The target is an outer membrane beta-barrel protein from an unclassified Aureispira, and its sequence here may cover only one domain.

Target: MLNLRKILFASTLAFATVLFSFNTMEAQTKKGNFMIGGELGLSTASSTVSVNGSETEGSSATQFNIAPSVGYFFVNNFATGIGIDYTLSTVKNNNRDELDSDLLFGPFLRYYIPFGDKALFFETDFGYGNSTDNITINNEQQLAVTNVFAFSIGPGFTIFSNDNIGIEALAKYNFASSNSILTANGVETTSYSLTHAFDFSIGLQVYLGRK

Starting minibinder: MDEKEFIKLLKELLREFYKGNEELFEIYYKLILKEYYRSTPFTKIEIFLENKNGTFIVKFEGGKPFVYYFPK

Here is the predicted structure of the unmutated complex.
Amino acid sequence: MLNLRKILFASTLAFATVLFSFNTMEAQTKKGNFMIGGELGLSTASSTVSVNGSETEGSSATQFNIAPSVGYFFVNNFATGIGIDYTLSTVKNNNRDELDSDLLFGPFLRYYIPFGDKALFFETDFGYGNSTDNITINNEQQLAVTNVFAFSIGPGFTIFSNDNIGIEALAKYNFASSNSILTANGVETTSYSLTHAFDFSIGLQVYLGRK
Amino acid sequence: MDEKEFIKLLKELLREFYKGNEELFEIYYKLILKEYYRSTPFTKIEIFLENKNGTFIVKFEGGKPFVYYFPK
Repeated sequence: MLNLRKILFASTLAFATVLFSFNTMEAQTKKGNFMIGGELGLSTASSTVSVNGSETEGSSATQFNIAPSVGYFFVNNFATGIGIDYTLSTVKNNNRDELDSDLLFGPFLRYYIPFGDKALFFETDFGYGNSTDNITINNEQQLAVTNVFAFSIGPGFTIFSNDNIGIEALAKYNFASSNSILTANGVETTSYSLTHAFDFSIGLQVYLGRK
Repeated sequence: MDEKEFIKLLKELLREFYKGNEELFEIYYKLILKEYYRSTPFTKIEIFLENKNGTFIVKFEGGKPFVYYFPK
């Protein structure tokens, strides 16, 4: 026998809890506030090779990302600012680890929709900078540098732990393009790259008001 | 294609693309492999190289590599 009374009561309680959360004011995202914070990311991937029914690890790649930012609410719930995106990458194989880096900087826009001690937000970012790859040729290390333009957009979600601190999660679509021209031994190569990616990150923001 | 087939085909076509220039071959071979090992099923990457000999294209889509060479 289905117990509809218990289901209806639980659903009503959950709905009322969400509505009560919407009563929290926009203290963190008020016009004139600053926001200082950023996101962290870590990812790793590895390949596995099977030999005689036994698996061994092949190559692996690890990326670490840190993206600090500073923003200002020029109107309620609407912030603009500047961010830096720094990524360190390594590809591990039999003999060597090579450390590669990306450094981008640029403006962002973020709009909040607060409800209680939580908020949805939407962010768009632009980035300019370079990608630097460390490669070894004839036992000499060389750097390959490429100019990068990046664009990202996506939603996020914040839980405000108090009037000054929020913990957030972001899901973004990223688009990046890069161009370079390399000339060696009288041969010119034009390089062009397009990247489309979805990513998820977590972050921390400190919201500061003016007295 | 799988990783072994990709690496084999990458070497063959890239060496023809850089015929007579071993230094550029090694540079781009290593750079393309780094991008392959960094790619994920959630990314799509397209790399276009162009020189006097033609156009060289590498794609990573859904975790699968593709390589093409169009000589002039």

All structures and outcomes here are computed rather than measured, with each effect judged by comparing predicted interfaces.

## Variant 1: Near the N terminus

E3Q left computed binding about the same. In the binder's first helix, E3 had only grazed target S47, while the neutral glutamine rested against target V49. That contact brought no evident benefit, and the starting design remained the template, the best design so far on which each variant was built.

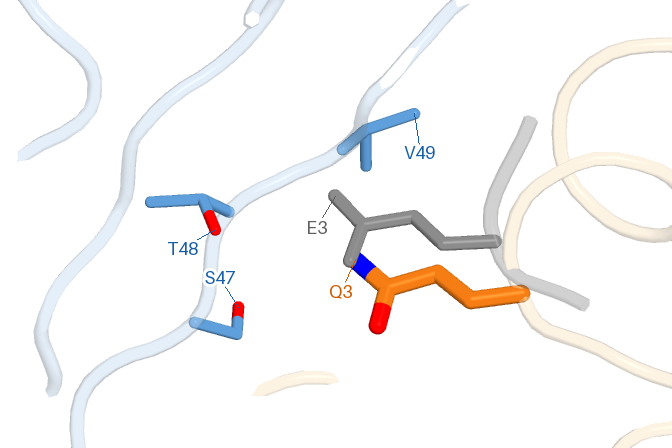
E3Q near target S47, T48 and V49, with the old side chain in gray, the new one in orange and target residues in blue. Only one of the repeated predictions is pictured each time, with dashes for its possible hydrogen bonds; the discussion ignores those that don't recur across predictions.

## Variant 2: Second helix and first strand

With L24F/I27A/E46P/N51L, computed binding fell sharply, and the binder could not be placed reliably. Binder L24 and I27 had covered a hydrophobic patch formed by target I135, I137, L182, A184 and V187. In the binder's first strand, E46 had made a backbone hydrogen bond with target L194, while N51 hardly reached the target. Proline lacks a backbone NH and suits strand pairing poorly, but disturbing the patch could have been just as costly.

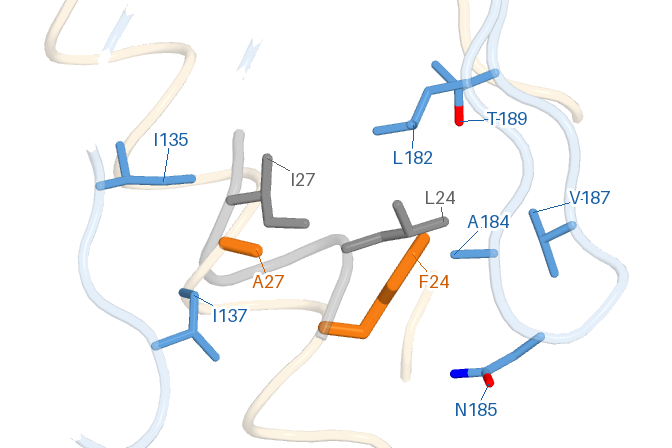
L24F and I27A, overlaid on the template's pose, near target I135, I137, L182, A184 and V187.

## Variant 3: Three tyrosines and an isoleucine

Computed binding went down with Y18F/Y28F/Y37M/I45A. Binder F18 still touched target T189 but lacked the hydroxyl that had hydrogen-bonded to it. Binder F28 and A45 kept their predecessors' partners, while M37 held on to target S59 and traded V91 for A61. The missing hydrogen bond is a plausible cost, though no substitution was tested alone.

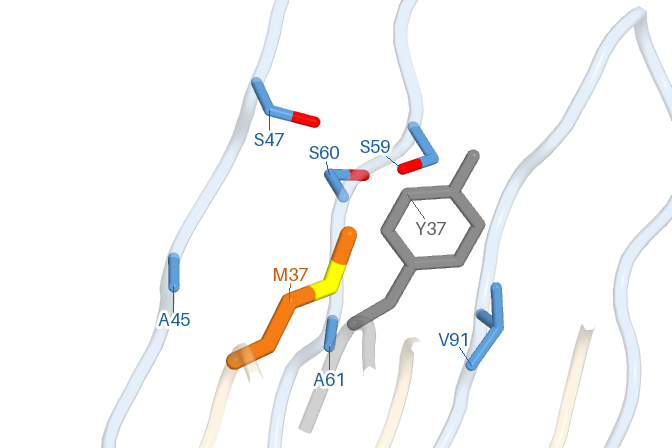
Y37M beside target S59, A61 and V91.

## Variant 4: Positive charges on the strand

T43R/E46K also lowered computed binding. Binder R43 reached target T195 as well as A197, the threonine's partner. Binder K46 kept the backbone pairing with target L194 but lost a hydrogen bond to S193. None of these target residues is acidic, so the added positive charges may have had little to gain.

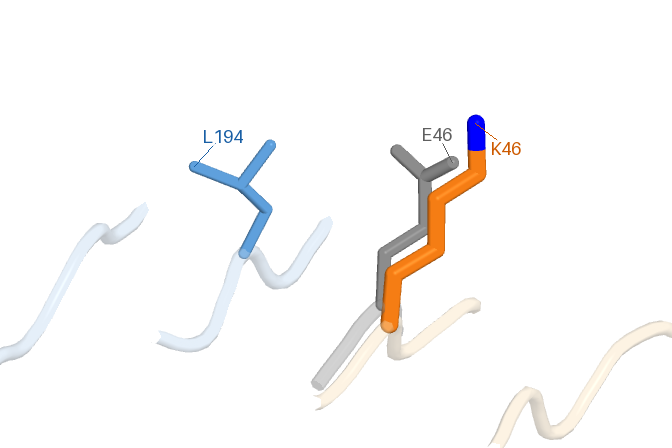
E46K next to target L194.

## Variant 5: One substitution in each helix

K4E/I27L raised computed binding and became the template. Binder position 4 made no lasting target contact with either residue. At binder position 27, leucine kept isoleucine's contacts with target I135 and I137 but gave up L182. Elsewhere, binder Y18, N21 and K34 gained contacts with target V187, N185 and I135, respectively. The helices may have settled more snugly, although the credit cannot be divided between the substitutions.

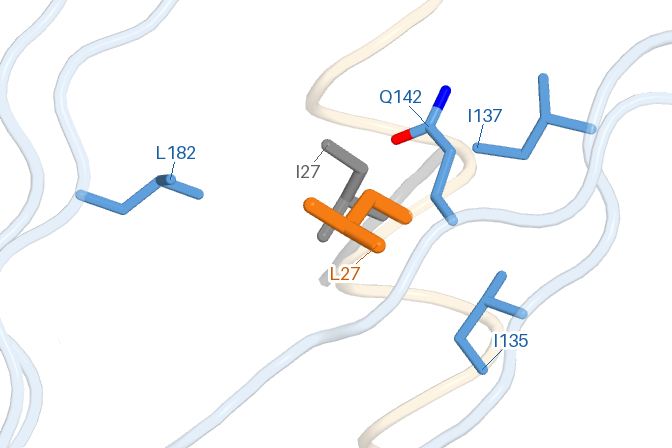
I27L among target I135, I137 and L182.

## Variant 6: Three polar residues and a phenylalanine

Y18R/E23Q/L24K/E46F sent computed binding far down and left no trustworthy model of the complex. Binder Y18 had lain against target V187 and T189, and L24 against A184 and V187. Binder E23 had been peripheral, and E46 had paired with target L194 through its backbone. Placing arginine and lysine over a largely nonpolar surface is a likely culprit, but the effects were not separated.

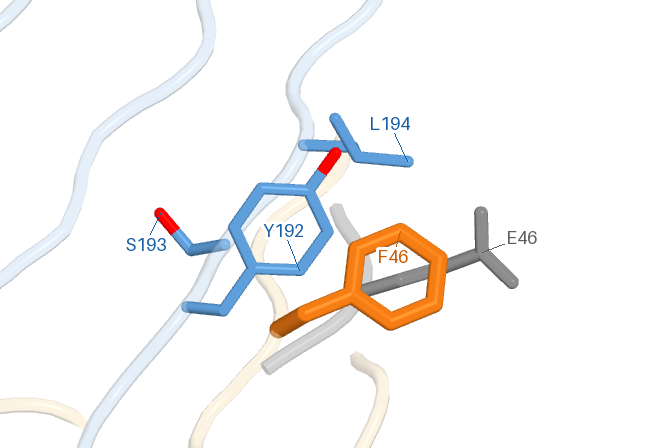
E46F, overlaid on the template's pose, beside target Y192, S193 and L194.

## Variant 7: The loop between the helices

N21L alone caused a large drop in computed binding, and the binder's position became uncertain. Binder N21 had nestled against N185, in a target loop, and hydrogen-bonded to it. Leucine is similar in size but its side chain cannot form that bond. Asparagine also suits tight turns, so the shape of the binder's loop may have suffered too.

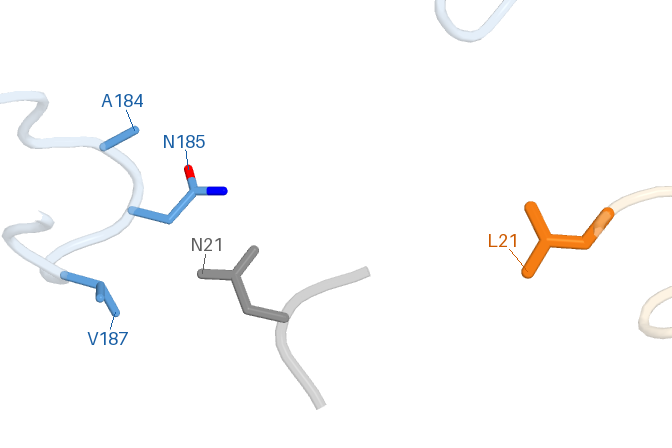
N21L, overlaid on the template's pose, near target A184, N185 and V187.

## Variant 8: The start of the strand

Computed binding dropped steeply with T43L. The binder's threonine had touched target A197, and leucine reached both A197 and T195, while binder I45 lost its contact with T195. These modest shifts do not explain so large a decline in this template.

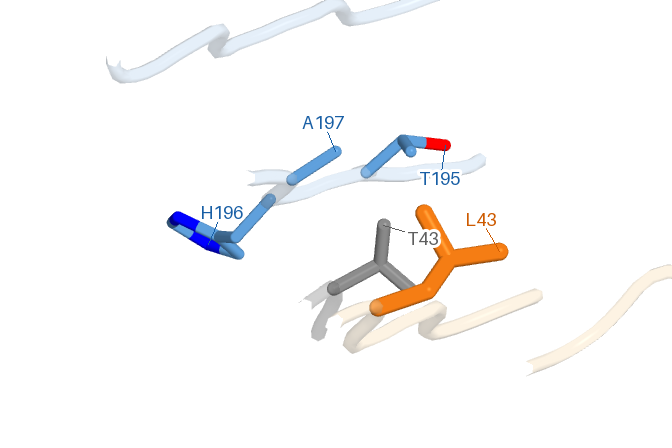
T43L alongside target T195, H196 and A197.

## Variant 9: A charge reversal and three hydrophobic residues

E23L/R38D/F42W/I45L brought computed binding down a long way. Binder R38 had formed salt bridges with target D100 and D133, whereas D38 made no stable contact, plausibly because those aspartates repelled it. Binder W42 leaned against target F198 without F42's backbone hydrogen bond, and K34 lost its salt bridge to target E98. Binder L23 met target I137 and L45 kept T195. The charge reversal is the clearest suspect, though it was not isolated.

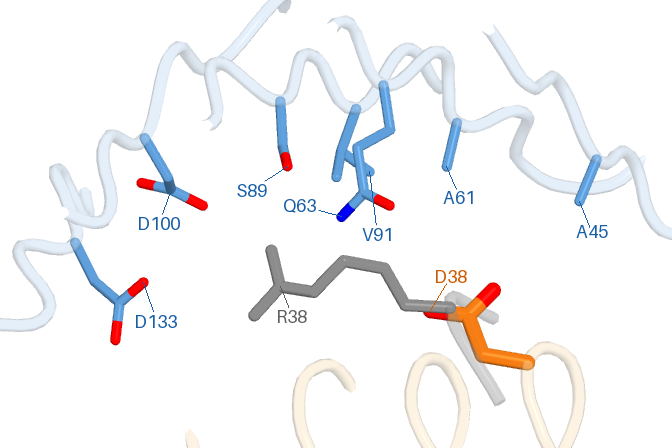
R38D near target V91, D100 and D133.

## Variant 10: Two threonines

N21T/F48T reduced computed binding. Binder T21 only brushed target N185, losing the asparagine's hydrogen bond. Binder T48 kept both the backbone pairing and the contact with target Y192, though with a much smaller side chain. The result fits a need for the bond to N185, but removing the aromatic ring may also have mattered.

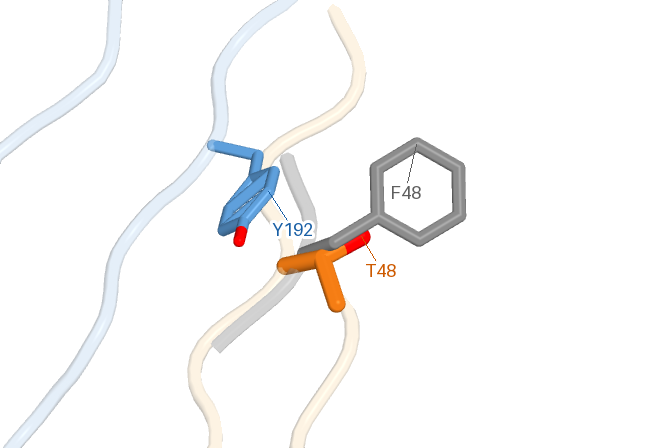
F48T against target Y192.

## Variant 11: Shorter side chains on both helices

Under Y18D/E26S, computed binding went down markedly. Binder D18 retained neither the tyrosine's packing against target V187 and T189 nor its hydrogen bond to T189. Binder S26 scarcely reached target I137, where the glutamate had rested. Binder F17 picked up a contact with T189, but evidently could not compensate. The loss of Y18 probably mattered, as every variant replacing it had fared poorly.

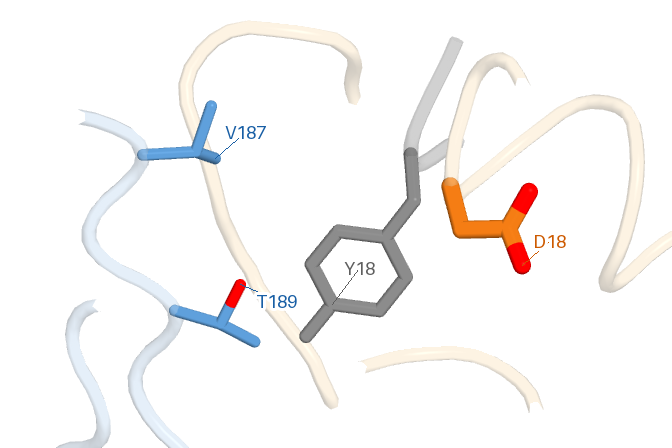
Y18D near target V187 and T189.

## Variant 12: A ring over the hydrophobic patch

E26Q/L27F/L33A/I45V made no real difference to computed binding, so the template was kept. Binder F27 spread across target D133, N134, I135, A144 and L182, but left I137. Binder Q26 also let go of I137, and K30 and L31 lost their contacts with I135. Binder position 33 stayed clear of the target, and V45 still touched target T195. The larger ring may have redistributed the packing without improving it.

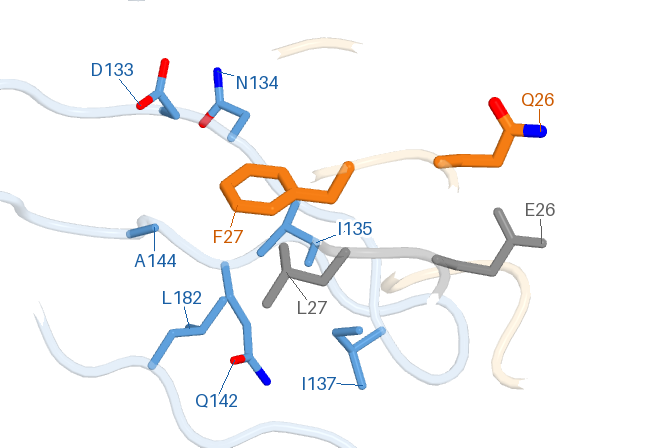
L27F and E26Q near target D133, I135, I137, A144 and L182.

## Variant 13: The end of the second helix

Computed binding went up with P41L, which was carried into the template. Neither proline nor leucine made a persistent target contact here, and binder I45 actually lost its packing against target T195, so the contacts do not explain the gain. Leucine suits a helix better than proline and may have helped the binder's own shape.

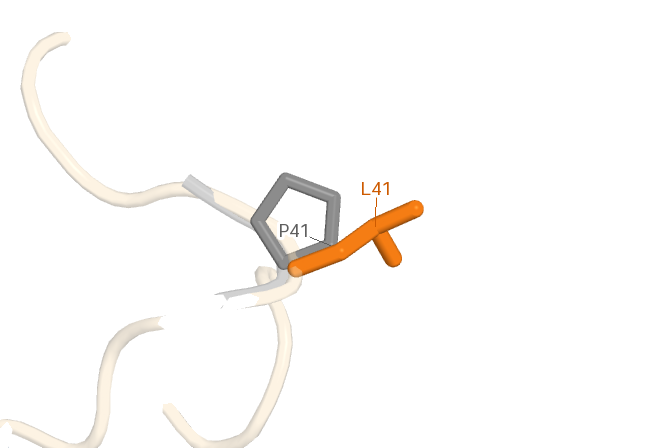
P41L, with no target residue close enough to be drawn.

## Variant 14: A tyrosine on the strand

K44Y pushed computed binding down. Like the lysine, binder Y44 paired with the backbone of target H196 and lay against that residue. Farther away, binder K30, L31 and K34 lost contacts with target T136, A144 and E98, respectively, while N51 gained one with V187. The second helix may have shifted, but the local contacts offer no clear cause.

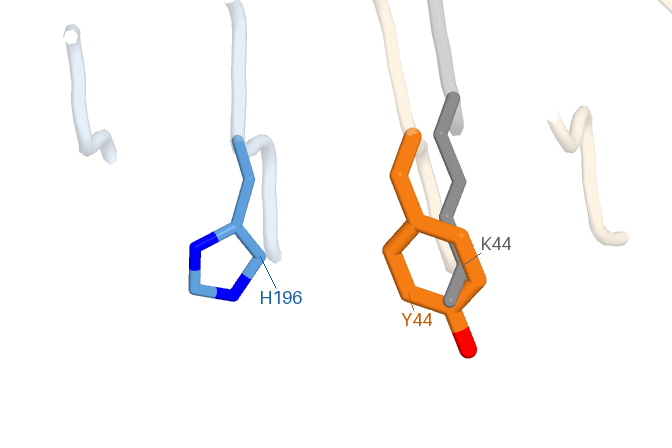
K44Y beside target H196.

## Variant 15: An acid in the loop

With N21D, computed binding held steady and the template stayed as it was. Aspartate has nearly the shape of asparagine and preserved both the hydrogen bond and the packing with target N185. Binder Y18 and K30 lost some contacts without evident cost. Set beside the leucine and threonine variants, this suggests that reaching N185 with a polar group mattered more than charge.

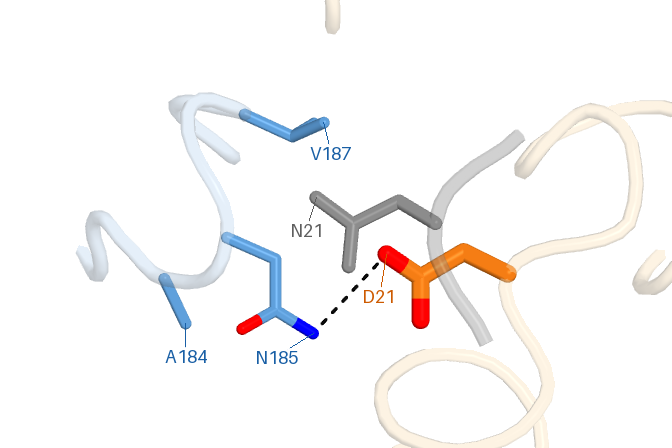
N21D near target A184, N185 and V187.

## Variant 16: An alanine and a lysine

L24A/E50K produced a large fall in computed binding. Alanine barely reached target A184 and lost V187, both of which binder L24 had covered. Binder K50 kept the backbone pairing with target T190, while K34 lost packing against target E98 and D100. Uncovering the hydrophobic patch seems the more direct explanation, although the charge reversal could have contributed.

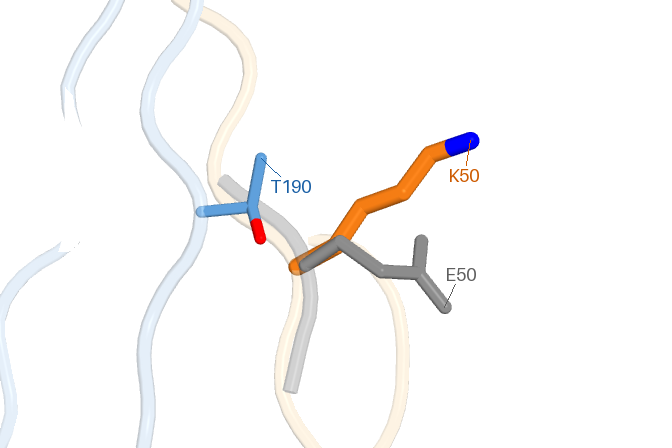
E50K next to target T190.

## Variant 17: Where helix meets strand

R38K/T40Q/T43L/I45T increased computed binding and became the template. Binder K38 kept the salt bridge to target D100, gave up D133 and the hydrogen bond to S89, and touched V91. Binder Q40 and T45 made only glancing contacts, while Y37 gained a hydrogen bond to target N93.

The strand pairing also changed. Binder F42 lost its backbone bond to target F198, while L43 formed one with H196 and lay against H196, A197 and F198. T43L had been very costly alone in variant 8, so its effect probably depended on its neighbors, which now included L41.

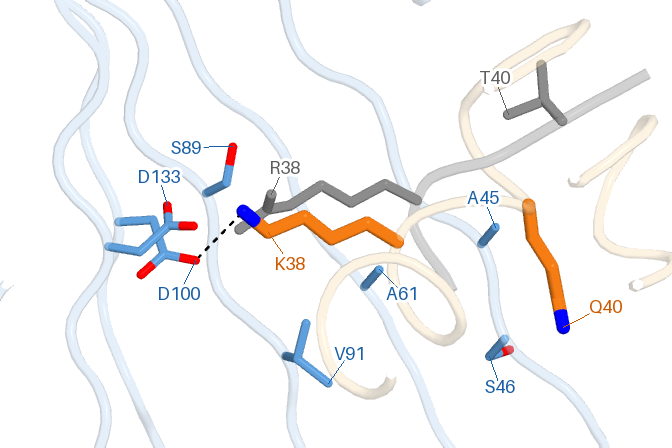
R38K and T40Q near target A45, S46, V91, D100 and D133.

## Variant 18: The turn before the strand

F42Q moved computed binding neither up nor down appreciably and was not kept. Glutamine touched target T195 just as phenylalanine had, and binder L41 gained a contact with target T62. An aromatic ring seemed unnecessary here in this template.

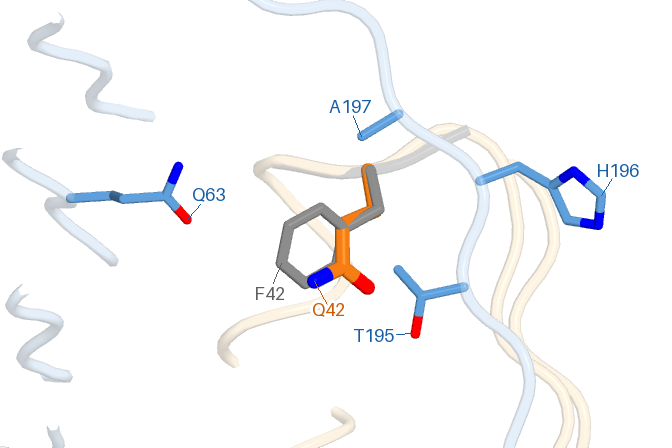
F42Q near target Q63, T195, H196 and A197.

## What the target wants

Variant 17 was the best design overall, carrying K4E/I27L/R38K/T40Q/P41L/T43L/I45T. Its modelled interface was confident, and its computed binding was far above that of the starting design.

Final minibinder: MDEEEFIKLLKELLREFYKGNEELFELYYKLILKEYYKSQLFLKTEIFLENKNGTFIVKFEGGKPFVYYFPK

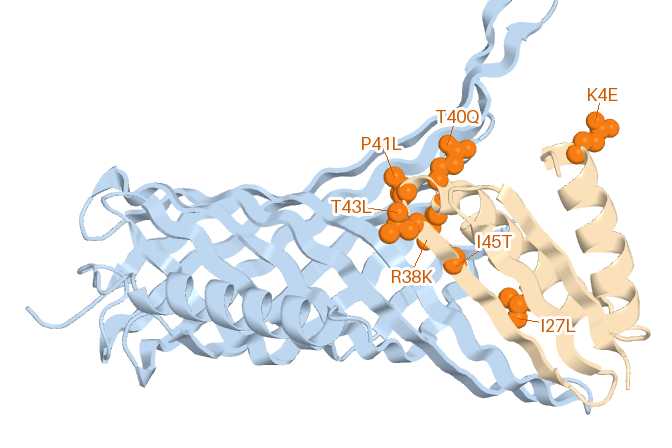
The final complex, with the target in pale blue, the binder in pale orange and side chains that differ from the start as orange spheres.

The predictions favor a binder strand running along the edge of the target's sheet, with binder positions 43, 44, 46, 48 and 50 pairing through their backbones with target H196, L194, Y192 and T190. Side chains still mattered there: lysine did better than tyrosine at 44, and leucine at 43 appeared to need suitable neighbors.

Around target N185, V187 and T189, the models favor tyrosine at binder position 18, asparagine or aspartate at 21, and leucine at 24. Substantial hydrophobic residues at binder positions 27, 28 and 31 covered target I137, L182 and I135. Farther along the helix, positive charges at 34 and 38 suited the target's acidic E98 and D100, and Y37 offered both packing and a hydrogen bond at target N93. Leucine was preferred to proline at binder position 41, where it ended up against target S43, T44, A45 and A61.

The predictions argue against leucine at binder position 21. Less certainly, because these substitutions came in groups, they also discourage small or charged residues at 18 and 24, an acid at 38, and proline within the paired strand.